Student: The target is antibiotic biosynthesis monooxygenase from Tranquillimonas rosea: MMLARVTPYKMKPDSRDAAIEIMNELKSDILDLPGMVRFINVWGQDGNGYVISLIDESAAKDTDPERIKALWGHFREHLQGMPEPQTGEVIAHWEKAATPAQ

The starting nanobody, numbered sequentially, is: QVQLQESGGGLVQPGGSLRLSCAASGSTFSISRIGWYRQVPGKERELVATIFRSGKTLFADSARGRFTISRGNAKNTVYLQMNNLKPEDTAVYYCWSMDRSRGGRVTWGQGTQVTVSS

This is the structural model for those sequences.
């Protein structure tokens, strides 16, 4: 079963470039999370944004929760509050033709 | 599995310096990152410093400008140099690592006490 974990976050408005740099340094750690299918980080207005992760639930059973917490810990000085994830079942996941197979 | 051993903690006067060491052993080639957290009793662990694979560093605001983090050359050792220590820096300091393998985990050392007091 595929799940989506959507994590709204609020960062200081001037933290965009720093957050991108940190996120890029963590890319392999994020993509190596068990069950990770797709990771999208959306920077909105005034530092309000969200992370969207598509997760294969069966493969994600072995994920150490502390690993996810430690990843968020790298953004501590930029965060204006601890992000709280929301999880749901993916009931539609469509891609336009010519997208590489995943 | 990776094992982490901290050393270098102790009692120091305000304004003093300490150098913490973290030696990693075991399957260390899988470590993607190593760094330092600290914990004051009754509070959550907070990131103090980390060094990324690229060599770039990240510091908590409270540590920036006073602390530096470095990696030993051919050794799986990370150092935290702490200068101009303040009573607020009193905590148990933990070395931690993140394993790049799919089933990998965060690994913590046992901690080393740093006490800044006159």
């Amino acid at each position: 079963m595929m799940l989506a974990r959507v994590t709204p976050y609020k960062m200081k408005p001037d933290s965009r470039d720093a957050a991108i740099e940190i996120m890029n340094e963590l890319k392999s750690d994020i993509l190596d999370l068990p069950g990770m299918v797709r990771f999208i980080n959306v920077w909105g207005q005034d530092g309000n944004g969200y992370v969207i992760s598509l997760i294969d639930e069966s493969a994600a059973k072995d994920t150490d929760p502390e690993r996810i917490k430690a990843l968020w810990g790298h953004f501590r000085e930029h965060l204006q509050g601890m992000p709280e994830p929301q999880t749901g079942e993916v009931i539609a996941h469509w891609e336009k033709a010519a997208t590489p197979a995943q | 599995q990776v094992q982490l051993q901290e050393s270098g903690g102790g009692l120091v006067q305000p304004g003093g310096s300490l150098r913490l060491s973290c030696a990693a052993s075991g399957s260390t080639f899988s470590i993607s990152r190593i760094g330092w957290y600290r914990q004051v009793p009754g509070k959550e662990r907070e990131l103090v410093a980390t060094i990324f694979r690229s060599g770039k560093t990240l510091f908590a605001d409270s540590a920036r400008g006073r602390f530096t983090i470095s990696r030993g050359n051919a050794k799986n050792t990370v150092y935290l140099q702490m200068n101009n220590l303040k009573p607020e820096d009193t905590a148990v300091y933990y070395c931690w690592s993140m394993d790049r393998s799919r089933g990998g985990r965060v690994t913590w050392g046992q901690g080393t006490q740093v006490t800044v007091s006159s």

All structures and binding effects here come from computation rather than experiment.

What does S to G at nanobody position 32 do? This CDR1 serine hydrogen-bonds to target D29.

Tutor: Predicted affinity is essentially unchanged, so we keep serine. Glycine loses the bond, but new contacts elsewhere may compensate.

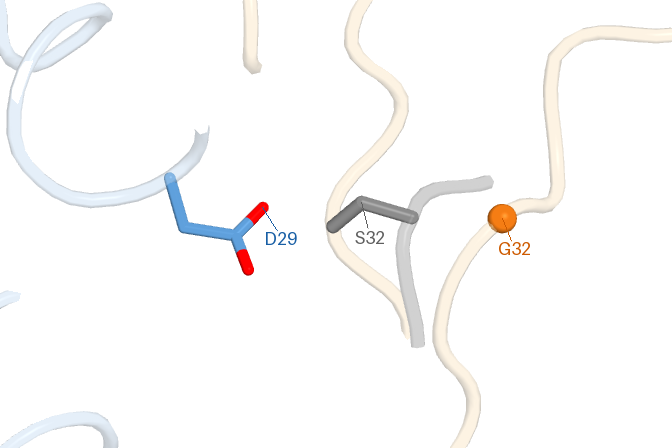
S to G at position 32 near target D29, with old side chains gray, new ones orange and target residues blue. Only one of the repeated predictions is pictured each time, with dashes for its possible hydrogen bonds; the description keeps to bonds found in a majority of the models.

Student: And R to A at position 33? This CDR1 arginine forms a salt bridge with target D29, and hydrogen-bonds to and rests against target H74.

Tutor: That is predicted to weaken binding, and no reliable pose emerges. Alanine is probably too short to span those residues.

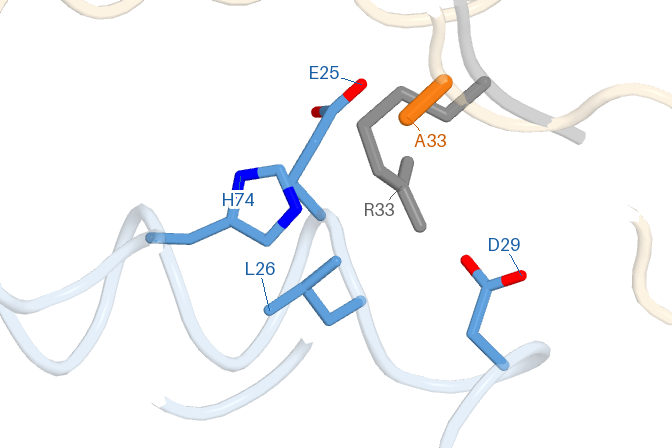
R to A at position 33, with target E25, L26, D29 and H74.

Student: What about R to K at 33, F to H at 59 and R to Y at 102? F59 in CDR2 grazes target E77, and the backbone of R102 in CDR3 bonds to target R67.

Tutor: A large predicted loss. The placement is too uncertain to read contacts or blame one mutation.

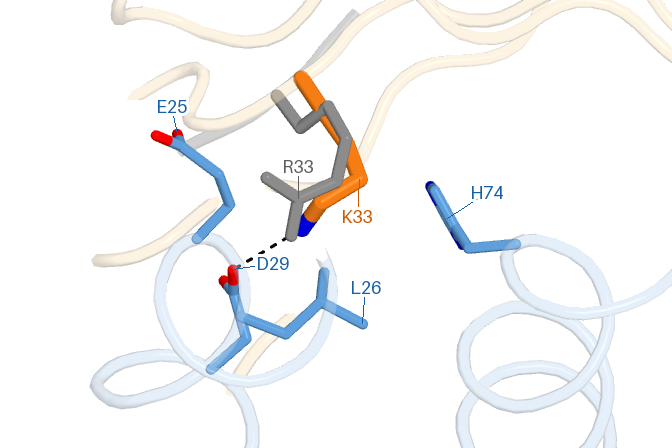
R to K at position 33, with target E25, L26, D29 and H74.

Student: Take S to G at position 101 in CDR3, whose backbone hydrogen-bonds to target R67.

Tutor: Predicted affinity rises sharply, making this the best design so far. The backbone now bonds to target D32 as well as R67. Without a side chain, the loop can probably bend into a closer fit.

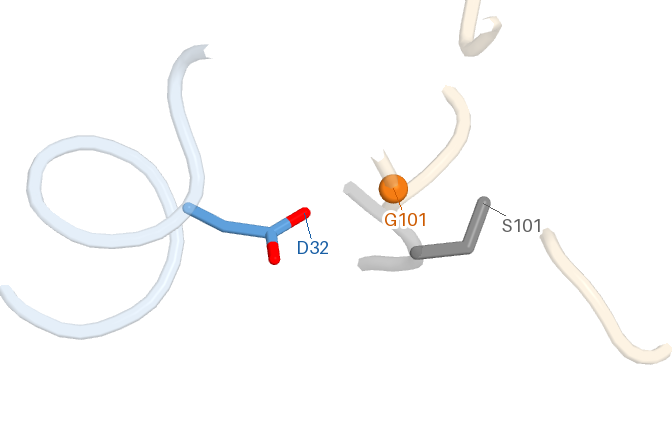
S to G at position 101, with target D32.

Student: Suppose we change F to H at 52, R to Y at 53 and V to L at 106. In CDR2, F52 lies against target E25, L26 and H74, and R53 bonds to target S28. V106 in CDR3 contacts target D64, E66 and R67.

Tutor: The variant is computed to be strongly unfavorable, with no trustworthy pose. Three interface residues change together, so the cause is unresolved.

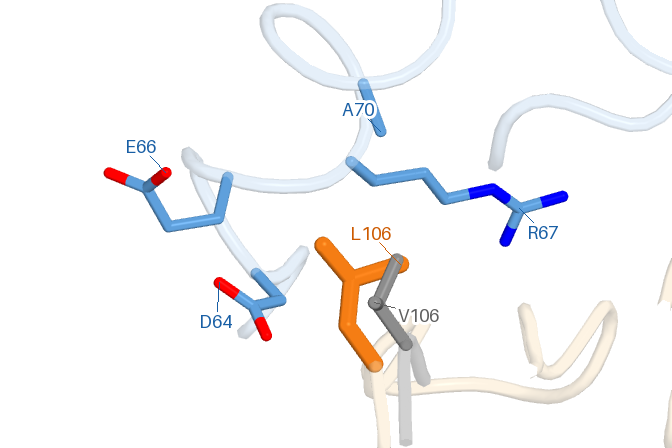
V to L at position 106, with target D64, E66, R67 and A70.

Student: How about R to K at position 105, where CDR3 leans on target D64?

Tutor: Predicted affinity falls. Lysine keeps the charge and still meets D64, so the contacts offer little explanation.

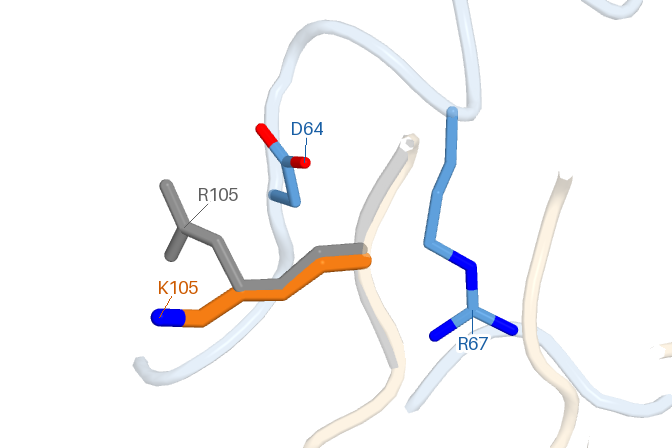
R to K at position 105, with target D64 and R67.

Student: And D to T at position 99, a CDR3 residue that only brushes target R67?

Tutor: A predicted gain, and the new best design so far. The contacts stay the same and don't explain it; shedding a negative charge near an acidic surface might help.

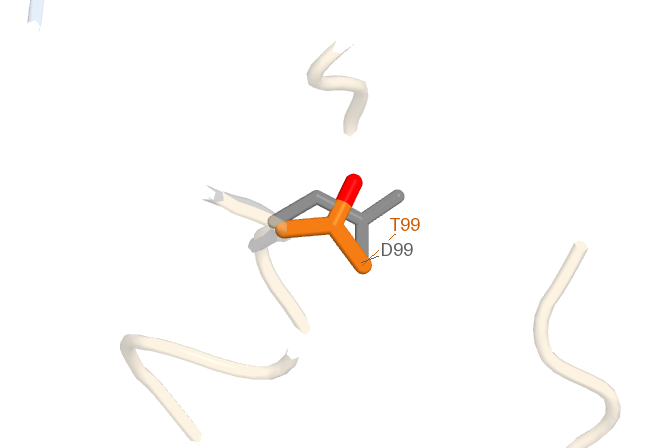
D to T at position 99, with no target residue close enough to draw.

Student: Consider R to Y at 33, L to Q at 58 and R to P at 102. R33 pairs with target D29, and L58 in CDR2 sits against target I22 and H74. R102 now reaches target P34, S58, A59 and D62.

Tutor: Binding is predicted to stay about level, so these aren't kept. Y33 covers target L26, D29 and H74, and both it and Q58 hydrogen-bond to H74. P102 makes no lasting contact. Gains and losses may cancel.

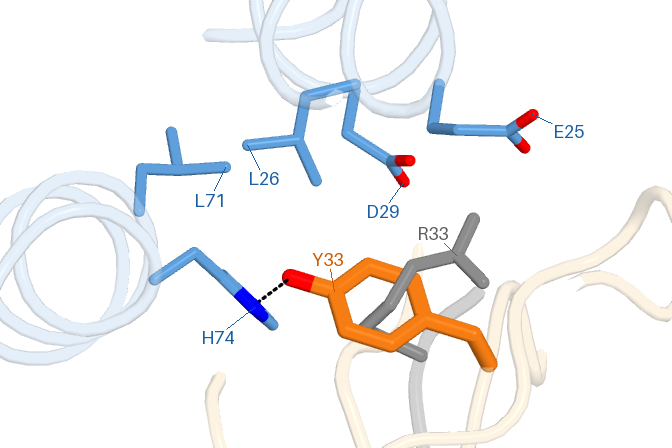
R to Y at position 33 in the triple variant, with target E25, L26, D29, L71 and H74.

Student: What does R to Y at 33 do alone, replacing that D29 partner?

Tutor: It is computed to be unfavorable. The ring covers target L26, D29 and H74, but the D29 salt bridge goes, as does one between framework E46 and target R76. The added surface apparently doesn't repay them.

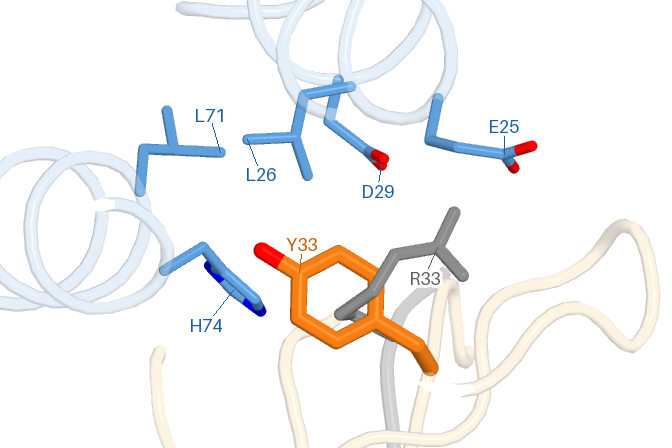
R to Y at position 33 alone, with target E25, L26, D29, L71 and H74.

Student: Then K to S at 56, L to F at 58 and R to S at 102? K56 in CDR2 forms salt bridges with target E21 and E25, L58 meets target I22 and H74, and R102 pairs with target D62.

Tutor: Predicted affinity drops steeply. F58 keeps leucine's partners, but S56 only hydrogen-bonds to E25 and S102 only touches target P34. Losing two positive charges against acidic residues plausibly contributes.

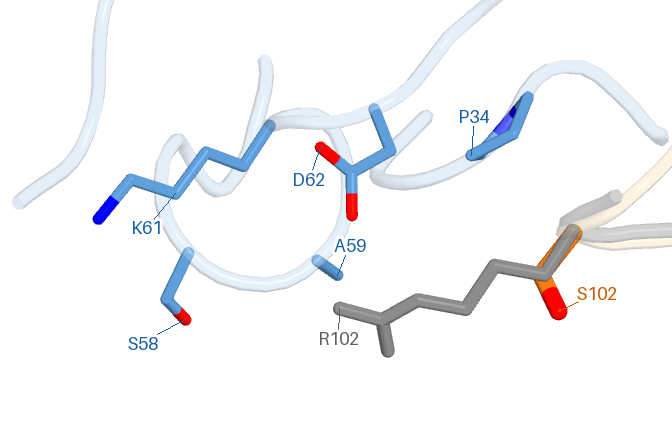
R to S at position 102, with target P34, S58, A59, K61 and D62.

Student: What of S to D at 32, F to N at 52 and R to Q at 105? Their target partners are D29 for serine, E25, L26 and H74 for phenylalanine, and D64 for arginine.

Tutor: Together they are predicted to weaken binding greatly. The new aspartate faces the like charge of D29, N52 trades broad ring contact for a hydrogen bond to E25, and Q105 hardly reaches the target. Any of these could matter.

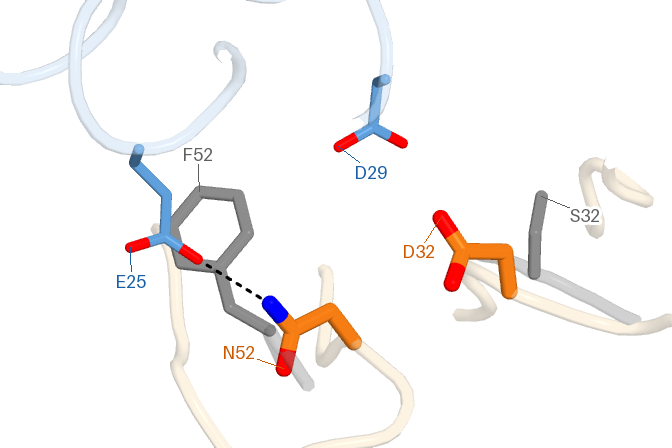
F to N at 52 and S to D at 32, with target E25 and D29, the old binder laid onto the new pose.

Student: And S to E at 32, L to Y at 58 and G to S at 101? These touch target D29, target I22 and H74, and target D32 and R67, respectively.

Tutor: The predicted loss is large, and the pose uncertain. Undoing the helpful glycine and placing an acid near D29 are both suspects.

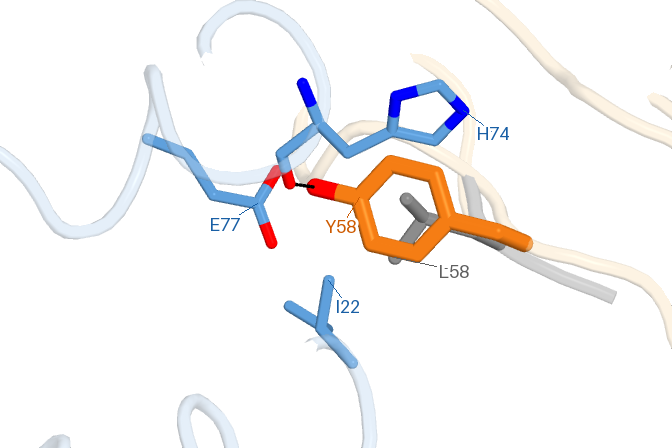
L to Y at position 58, with target I22, H74 and E77.

Student: How does R to P at position 105, beside target D64, fare?

Tutor: It is computed to be very unfavorable. Proline scarcely reaches D64, and nanobody G101 loses its bond to target R67, suggesting a distorted loop.

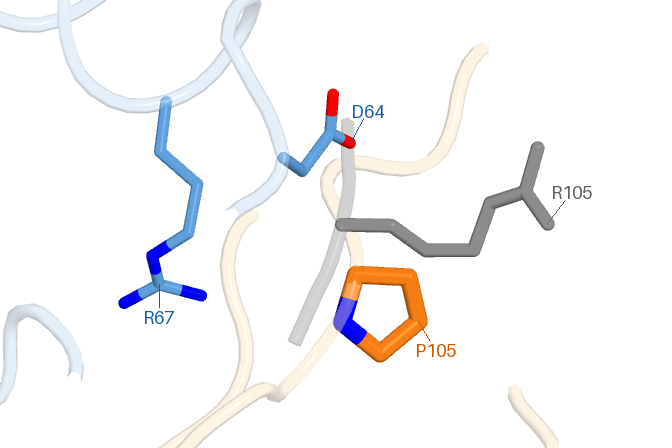
R to P at position 105, with target D64 and R67.

Student: Take R to Y at 33, T to P at 99 and R to P at 102. The arginines pair with target D29 and D62, while T99 skims target R67.

Tutor: This is predicted to strengthen binding and becomes the best design so far. Y33 covers target L26, D29 and H74. P99 rests on R67, P102 meets target P34, and the backbones of P102 and G104 bond to R67. The prolines may hold CDR3 in a fitting shape. Tyrosine alone was a predicted loss, so context matters.

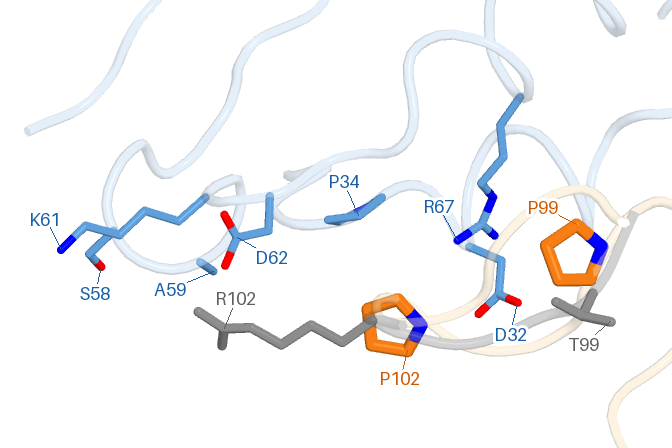
R to P at 102 and T to P at 99, with target D32, P34, S58, A59, K61, D62 and R67.

Student: What about P to Q at position 99, which lies against target R67?

Tutor: Predicted affinity falls a long way. Glutamine makes only glancing contact, and nanobody P102 loses target P34 and R67. That suggests P99 organizes the loop beyond itself.

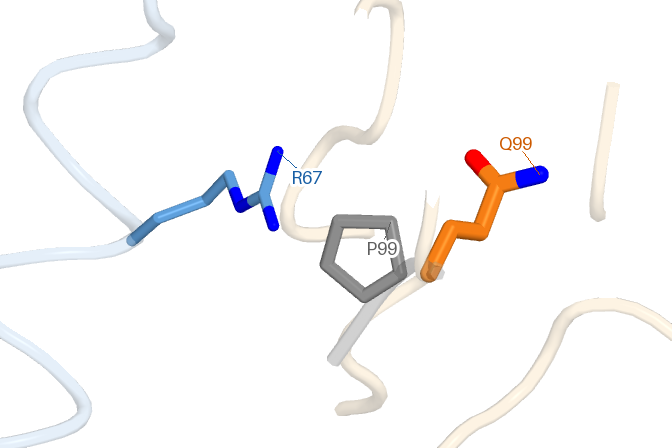
P to Q at position 99, with target R67.

Student: And Y to P at 33, K to I at 56 and G to V at 101? Y33 covers target L26, D29 and H74, K56 contacts target E21 and E25, and G101 bonds to target D32 and R67.

Tutor: A heavy predicted loss. P33 retains only D29, I56 only E25, and V101 only R67. The damage may be shared.

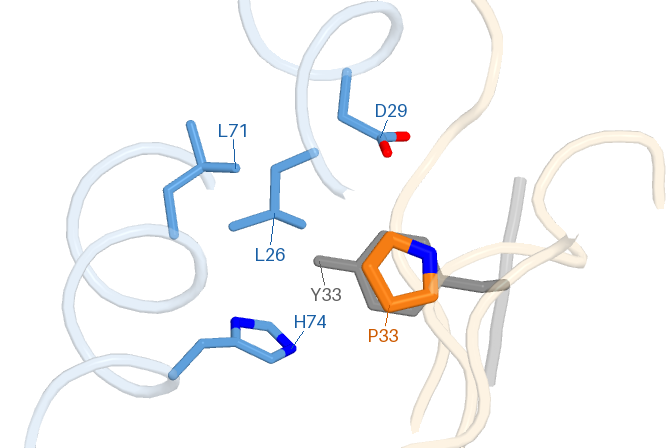
Y to P at position 33, with target L26, D29, L71 and H74.

Student: What happens with R to S at position 53? Arginine hydrogen-bonds to target S28 and forms a salt bridge with target D29.

Tutor: The computed effect is about neutral, and arginine stays. Serine loses both interactions, so they seem to contribute little, perhaps because water competes for them.

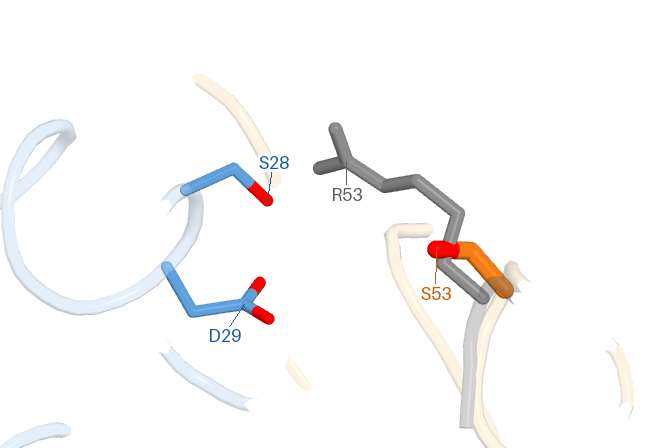
R to S at position 53, with target S28 and D29.

Student: How about Y to I at 33, K to E at 56 and G to P at 101? Again, the old residues engage the target around H74, E21 and D32, respectively.

Tutor: Binding is predicted to weaken substantially. I33 hardly reaches tyrosine's partners, and E56 puts an acid against target E25. P101 touches target D29, D32 and R67 but loses glycine's hydrogen bonds. None is isolated as the cause.

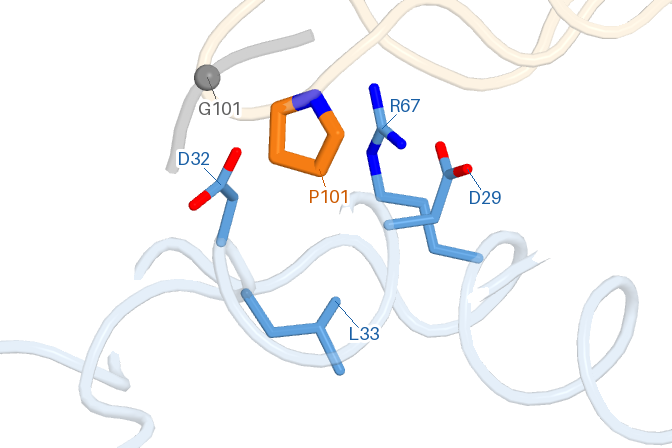
G to P at position 101, with target D29, D32, L33 and R67.

Student: Which design is best overall?

Tutor: The one carrying Y33, P99, G101 and P102, a large predicted gain over the start with a confidently modelled interface: QVQLQESGGGLVQPGGSLRLSCAASGSTFSISYIGWYRQVPGKERELVATIFRSGKTLFADSARGRFTISRGNAKNTVYLQMNNLKPEDTAVYYCWSMPRGPGGRVTWGQGTQVTVSS

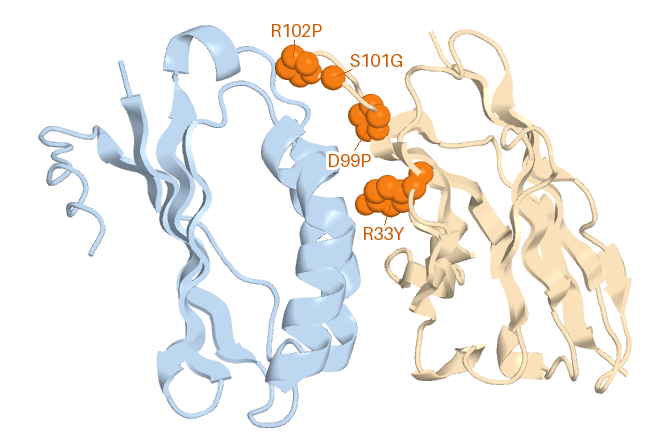
The final complex, target pale blue and binder pale orange, with side chains that differ from the start as orange spheres.

Student: So what does this target want from a binder?

Tutor: The predictions favor covering the target's helical patch around I22, L26 and H74 with aromatic or nonpolar side chains, here Y33, F52, L58 and W96. Tyrosine at 33 is favored only alongside the CDR3 prolines. They also favor a loop that offers backbone hydrogen bonds to target R67 and D32, with glycine at 101 and proline at 99, accompanied by P102.

Arginine at 105 is preferred beside target D64, and lysine at 56 appears to suit target E21 and E25, whereas the nanobody's R53 looks dispensable. Avoid alanine at 33, glutamine at 99, and lysine or proline at 105. Acids at 32 or 56 also look unfavorable, though they were tried only in combinations.